# Reshaping a nanobody against a nuclear transport factor 2 family protein

The binder covered a mixed surface on its target, a nuclear transport factor 2 family protein from Actinomycetes: a helix rich in charged residues, largely nonpolar side chains from neighbouring strands, and several surrounding loops.

Target sequence (possibly one domain of the protein): MIDIADIVDRYAEVWNEVDADRRQKAVGELWASDGHYANVTEEYRGHSRIHEAIHEAYEDFVEKGFAFTVHNHQVNHNSVRITWHMVPAGGGDVAAVGTEFIVLGPDGLIESDYQFMDVDPTR

Starting nanobody, 118 residues: EVQLQASGGGLVQPGGSLRLSCAASGIRSSGYLMSWYRQAPGKQREVVATIFLDRPPQYQDSVEGRFTISRDMAKNTVYLQMNSLKPEDTAVYFCNAGSIVDPRENYWGQGTQVTVSS

In silico complex, binder last:
Amino acid sequence: MIDIADIVDRYAEVWNEVDADRRQKAVGELWASDGHYANVTEEYRGHSRIHEAIHEAYEDFVEKGFAFTVHNHQVNHNSVRITWHMVPAGGGDVAAVGTEFIVLGPDGLIESDYQFMDVDPTR
Amino acid sequence: EVQLQASGGGLVQPGGSLRLSCAASGIRSSGYLMSWYRQAPGKQREVVATIFLDRPPQYQDSVEGRFTISRDMAKNTVYLQMNSLKPEDTAVYFCNAGSIVDPRENYWGQGTQVTVSS
Repeated sequence: MIDIADIVDRYAEVWNEVDADRRQKAVGELWASDGHYANVTEEYRGHSRIHEAIHEAYEDFVEKGFAFTVHNHQVNHNSVRITWHMVPAGGGDVAAVGTEFIVLGPDGLIESDYQFMDVDPTR
Repeated sequence: EVQLQASGGGLVQPGGSLRLSCAASGIRSSGYLMSWYRQAPGKQREVVATIFLDRPPQYQDSVEGRFTISRDMAKNTVYLQMNSLKPEDTAVYFCNAGSIVDPRENYWGQGTQVTVSS
């Protein structure tokens, strides 16, 4: 039995995880071995590359005092649309809003993850 | 060509103040997550303050209440006002500009030395 709400929670947690070993372990537990992640500029395939992308986001945002939170999610069969917020870690107004469109395999592992920037406050 | 020119460092006694400046060219700093980092000898580089749009600035715990990051949009310049300086604040300070949408847009200025000593 696949618990999609649990997958969404664990997915959000990995993007905020400061410990590289725990991050790498979580990537292996969440993503299919040939799964992929795509942000607006790059595609990453496989666990090692996906961990690299998450490490980059840690350095770019989390280390600078931001956190990623789930605003909501919607499920359609084996797909999940997550609306996330980037917020100051100590609290405050939302700094950015995006969407992850995720496709799960029959085992509940992430096969595809596409990121969209919904609110780019610089534009 | 993107350039971030950091300046304003110097030698100051404990309890003193300095204001660092980061003049940007080749980008509009308002479109970037602007940060000050510092690196003390033998230590890893660490972020001390970050400003993004009209959001509240973020500070490392050890400098909160003493340092203030701000910006002047007309001059395309970011500032770090450093008050109540301690010997532990001694470091080379660097300005950084990072895009929230394109991780390849990550620009660094040359450092400016801050020394807090009797």

All structures and binding effects described here were computed, and none was measured. Residues are numbered sequentially along each chain, without an antibody numbering scheme.

Initially, the binder's CDR1 and framework met the helix around target K64, CDR2 lay against target A95 and P121, and CDR3 reached target T41, F61 and M117. A script chose replacements, applying each step to the baseline, meaning the best design so far.

## Step 1: L33I + Q58T

Binder L33, in CDR1, rested on target F61, K64 and F66, while Q58, in CDR2, only grazed target K64 to F66, P88 and A89. Per the model, the pair probably boosted affinity, and both replacements entered the baseline.

I33 kept both aromatic contacts, and T58 hydrogen-bonded to the backbone of target K64. Binder F52 also reached target F66, and binder R55 gained target P88 and D93. CDR2 may have settled more closely, though neither replacement could be credited alone.

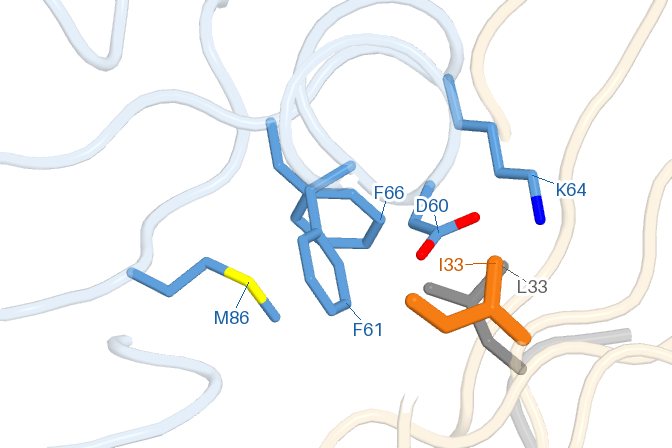
L33I beside target F61, K64 and F66, with the old side chain gray, the new one orange and target residues blue. Each close-up shows one of several predicted models, with close polar atoms joined by dashes; a bond that most other predictions lack is treated as absent in the text.

## Step 2: N96W + P103K

In CDR3, N96 hydrogen-bonded to target K64, and P103 lay against target T41. Predicted affinity decreased sharply relative to the baseline, which was kept.

The variant could not be placed reliably. A lost hydrogen bond, tryptophan's bulk or a loop loosened by losing proline could each have contributed.

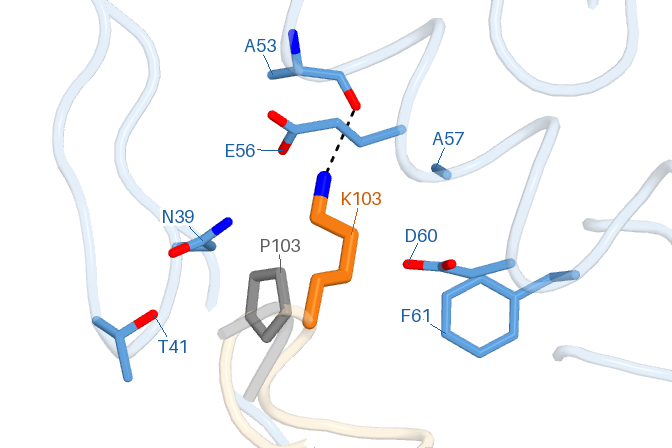
P103K near target N39, T41 and E56.

## Step 3: D54N

Binder D54, in CDR2, had no lasting contact with the target. The variant's computed affinity came out far behind the baseline, so aspartate stayed.

No dependable binding geometry emerged. The charge might have supported the loop's shape, but the contacts offered no explanation.

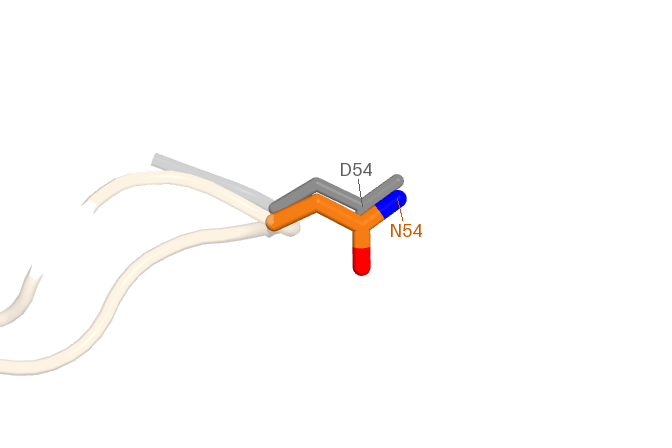
D54N, with no target residue close enough to draw.

## Step 4: G98A

G98, in CDR3, did not consistently touch the target. Carrying G98A, the binder was expected to attach less firmly, and glycine was retained.

Alanine brushed target D60 and K64. Its methyl group perhaps crowded the helix or restricted a backbone shape that glycine allowed.

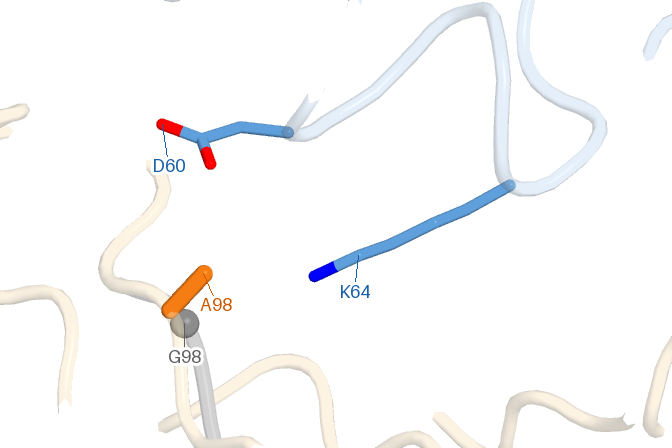
G98A beside target D60 and K64.

## Step 5: R104F

R104, also in CDR3, leaned on target T41. According to the model, R104F probably lowered affinity greatly, and it was dropped.

The binder's placement became uncertain. A nonpolar ring plausibly suited this polar, acidic target loop less well than a flexible, positive side chain.

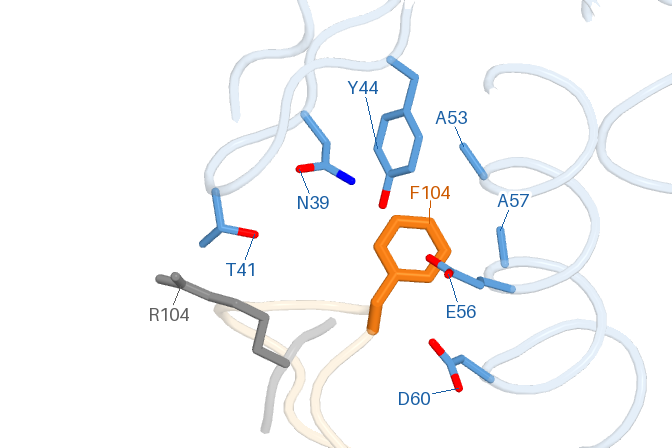
R104F, laid onto the earlier pose, near target N39, T41 and Y44.

## Step 6: R55M

R55, in CDR2, touched target P88, D93 and A95 and hydrogen-bonded to the backbone of target D93 and V94. Modelled affinity increased, and R55M joined the baseline.

Methionine gave up the hydrogen bonds and nestled against target F66, P88 and A95. Covering this nonpolar patch probably outweighed polar bonds for which water could compete.

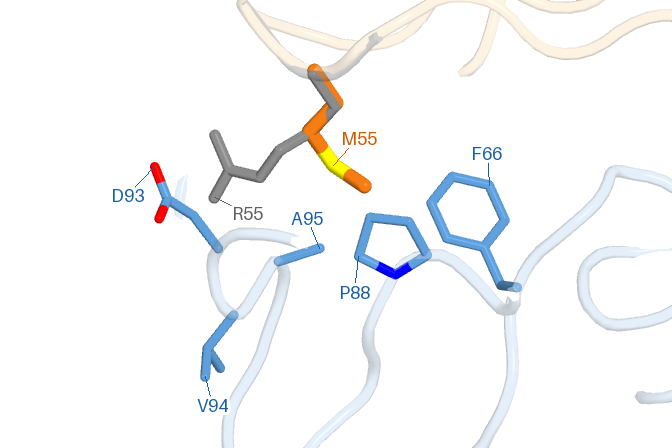
R55M among target F66, P88, D93, V94 and A95.

## Step 7: I33V

In this baseline, binder I33 rested on target F61. The valine variant came out far behind in predicted affinity, so isoleucine stayed.

V33 lost that contact and only skimmed target K64 and F66. One carbon smaller than leucine or isoleucine, it apparently could not reach the ring.

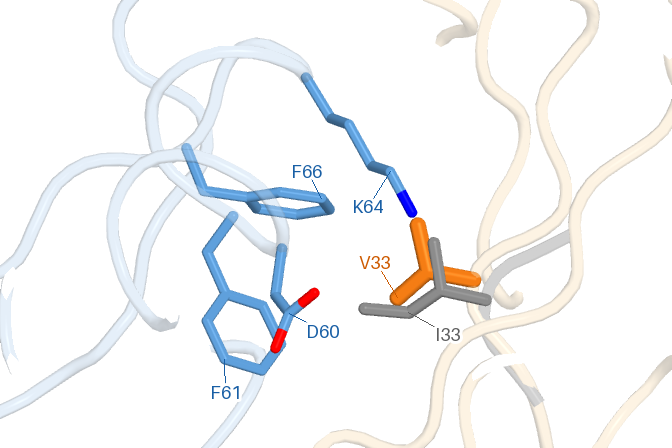
I33V beside target F61, K64 and F66.

## Step 8: T58Q

This replacement restored the original glutamine where binder T58 hydrogen-bonded to the backbone of target K64. The binder was predicted to attach about as firmly, and the baseline kept threonine.

Q58 lay against target G65 without that bond. The bond therefore seemed dispensable, indirectly pointing to L33I as the more useful part of step 1.

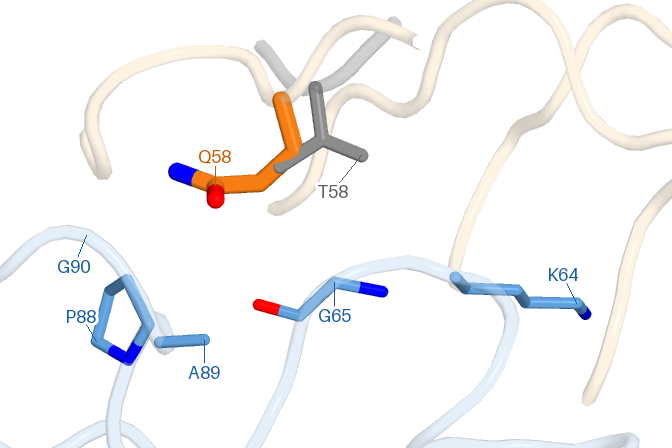
T58Q near target K64, G65 and P88.

## Step 9: P57T

P57, in CDR2, made no persistent target contact. Per the model, P57T probably raised affinity, and it was carried forward.

Threonine also stayed off the target, but the neighbouring binder P56 now met target P88. Releasing proline's backbone constraint may have let the loop settle.

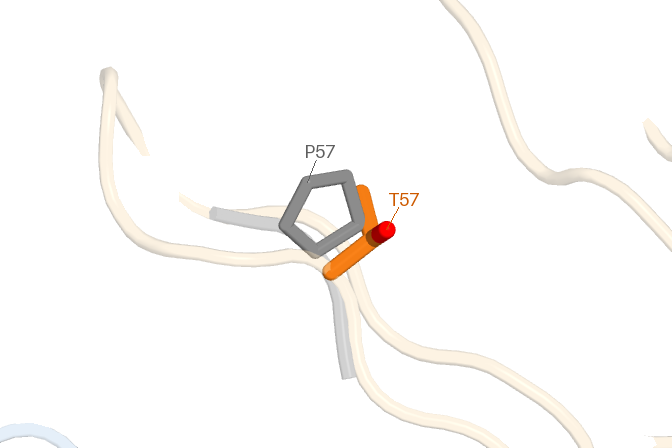
P57T, with no target residue within drawing range.

## Step 10: I100L

I100, in CDR3, sat against target F61, D120 and P121. Computed affinity was roughly maintained, leaving the baseline unchanged.

Leucine kept those partners and added target M86, A96 and T122. The two equally sized side chains probably buried similar surface, so touching more residues need not have helped.

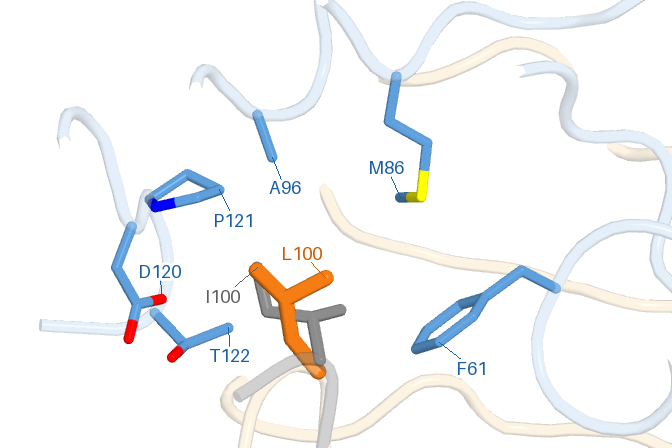
I100L among target F61, M86, A96 and D120 to T122.

## Step 11: D54N

D54N was tried on the updated baseline, where binder D54 still lacked a regular target partner. Its predicted affinity came out behind, and aspartate again stayed.

N54 found no partner either. The loss was milder than in step 3, but its recurrence suggested an indirect role for the charge.

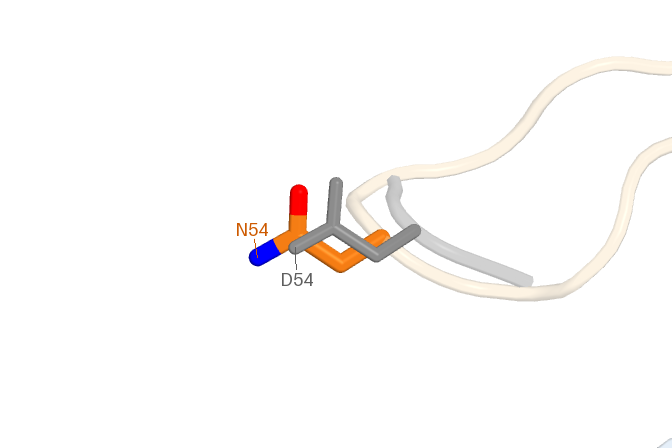
D54N, with no target residue near enough to appear.

## Step 12: T50S + L53P

In CDR2, T50 touched target K64, and L53 touched target P121. With both replacements, the binder was expected to attach much less firmly, and neither was kept.

S50 preserved its contact, whereas P53 did not. Binder F52 also lost target T122, and binder R104 lost its salt bridge to target E42. Proline may have distorted the loop, although this step did not separate the replacements.

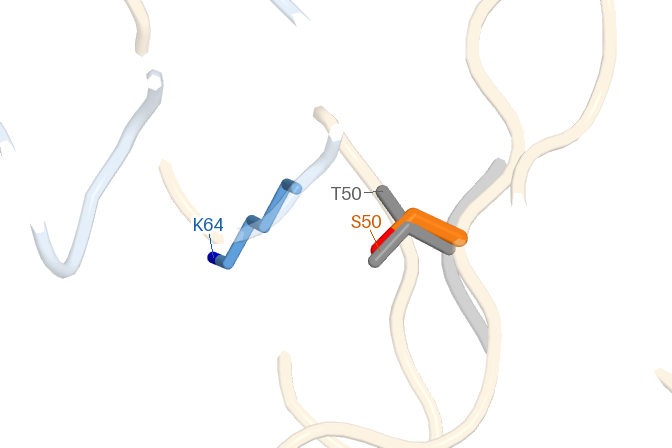
T50S beside target K64.

## Step 13: S35R + S99D

S35, in CDR1, lightly touched target K64, and S99, in CDR3, grazed target F61. The model indicated that the pair probably lowered affinity steeply, so both serines remained.

No trustworthy pose was found. Arginine near a lysine, or aspartate against a nonpolar ring, could each have been unfavorable.

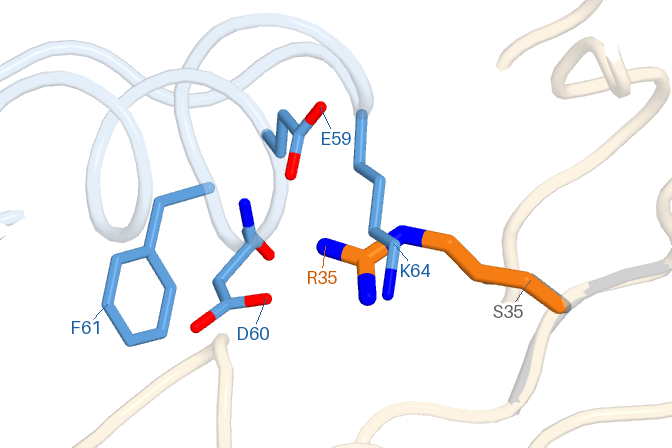
S35R, laid onto the earlier pose, near target E59, D60, F61 and K64.

## Step 14: T50E + L53V

Binder T50 and L53 again started against target K64 and P121, respectively. Modelled affinity decreased markedly, and the baseline stood.

The binder adopted a different pose, with V53 on target F61 and E50 lacking a stable partner. Glutamate thus formed no salt bridge with target K64. Either replacement might have caused the shift.

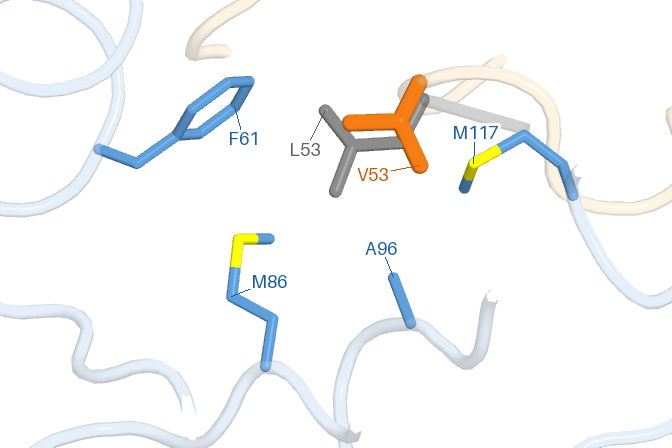
L53V, with the old binder laid onto the new pose, near target F61, M86, A96 and M117.

## Step 15: M55G

Binder M55 covered target F66, P88 and A95. The glycine variant's computed affinity came out far behind, so methionine stayed.

The model could not settle on a complex. Unlike arginine or methionine, glycine offered no side chain to cover the patch, and it may also have loosened CDR2.

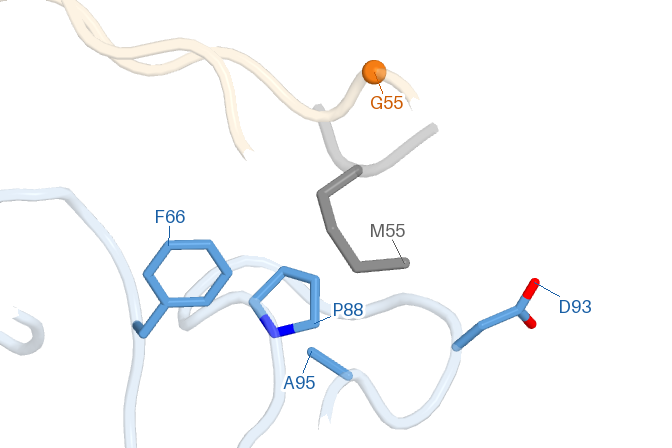
M55G, laid onto the earlier pose, beside target F66, P88, D93 and A95.

## Step 16: G31L + M55G

G31, in CDR1, only brushed target T122, while binder M55 occupied its nonpolar patch. Carrying both replacements, the binder was predicted to attach far less firmly, and the pair was discarded.

Placement was again unreliable. M55G alone had produced such a loss, and G31L did not rescue it.

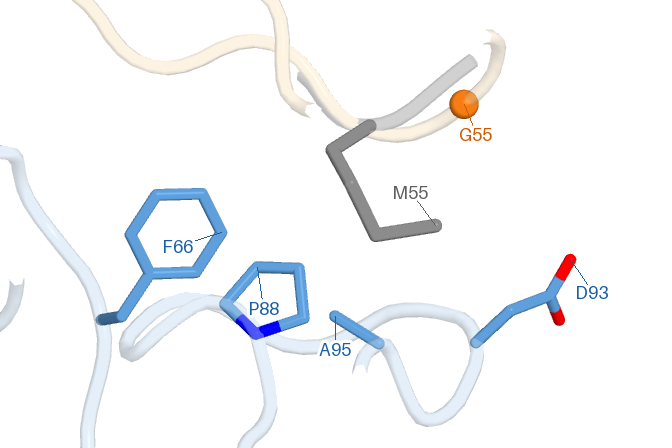
M55G near target F66, P88, D93 and A95.

## Step 17: T50S

Binder T50, resting on target K64, was now replaced alone. Per the model, T50S probably left affinity about the same, and threonine was retained.

Serine held the same contact, suggesting that threonine's methyl group mattered little and that L53P drove the loss in step 12.

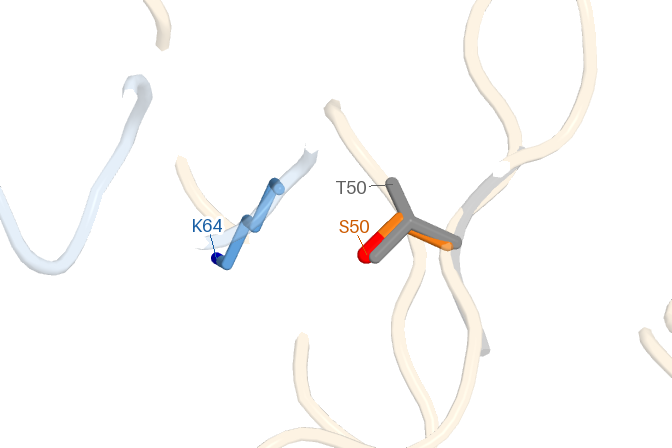
T50S next to target K64.

## The final design

The best design came from step 9 and carried L33I + R55M + P57T + Q58T. Its predicted binding was far better than the starting design's, and its interface was modelled with confidence.

Final sequence: EVQLQASGGGLVQPGGSLRLSCAASGIRSSGYIMSWYRQAPGKQREVVATIFLDMPTTYQDSVEGRFTISRDMAKNTVYLQMNSLKPEDTAVYFCNAGSIVDPRENYWGQGTQVTVSS

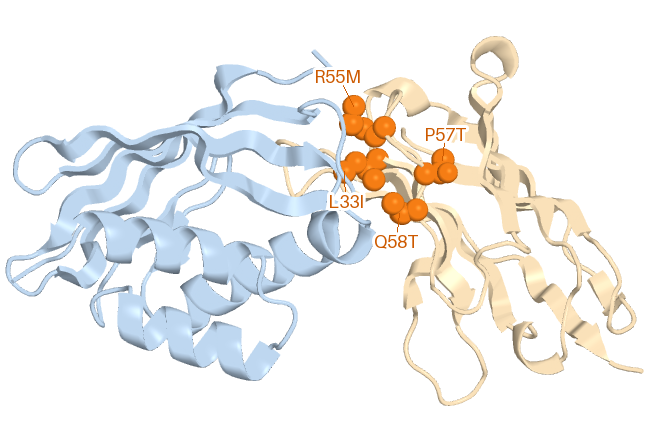
The final complex, with the target pale blue, the binder pale orange and side chains that differ from the start as orange spheres.

## What this target wants from a binder

The predictions favored nonpolar side chains large enough to cover target F61, F66, P88, A95 and P121. On the binder, these were isoleucine at 33, phenylalanine at 52, leucine at 53, methionine at 55, and isoleucine or leucine at 100.

Polar contacts bordered this patch. Binder Y37, N96 and a small hydroxyl side chain at 50 met target K64, while binder D102 and R104 paired with target T41 and E42. Binder Y37, F52 and D102 were never varied, so their roles rested on modelled contacts alone. Position 58 accepted threonine or glutamine. Away from direct contact, the predictions favored aspartate at 54, threonine at 57 and glycine at 98.

They disfavored valine at 33, glycine at 55, phenylalanine at 104 and probably proline at 53. N96W + P103K, S35R + S99D and T50E + L53V, which all added bulk or charge near the target helix, were also disfavored, though only tested as pairs.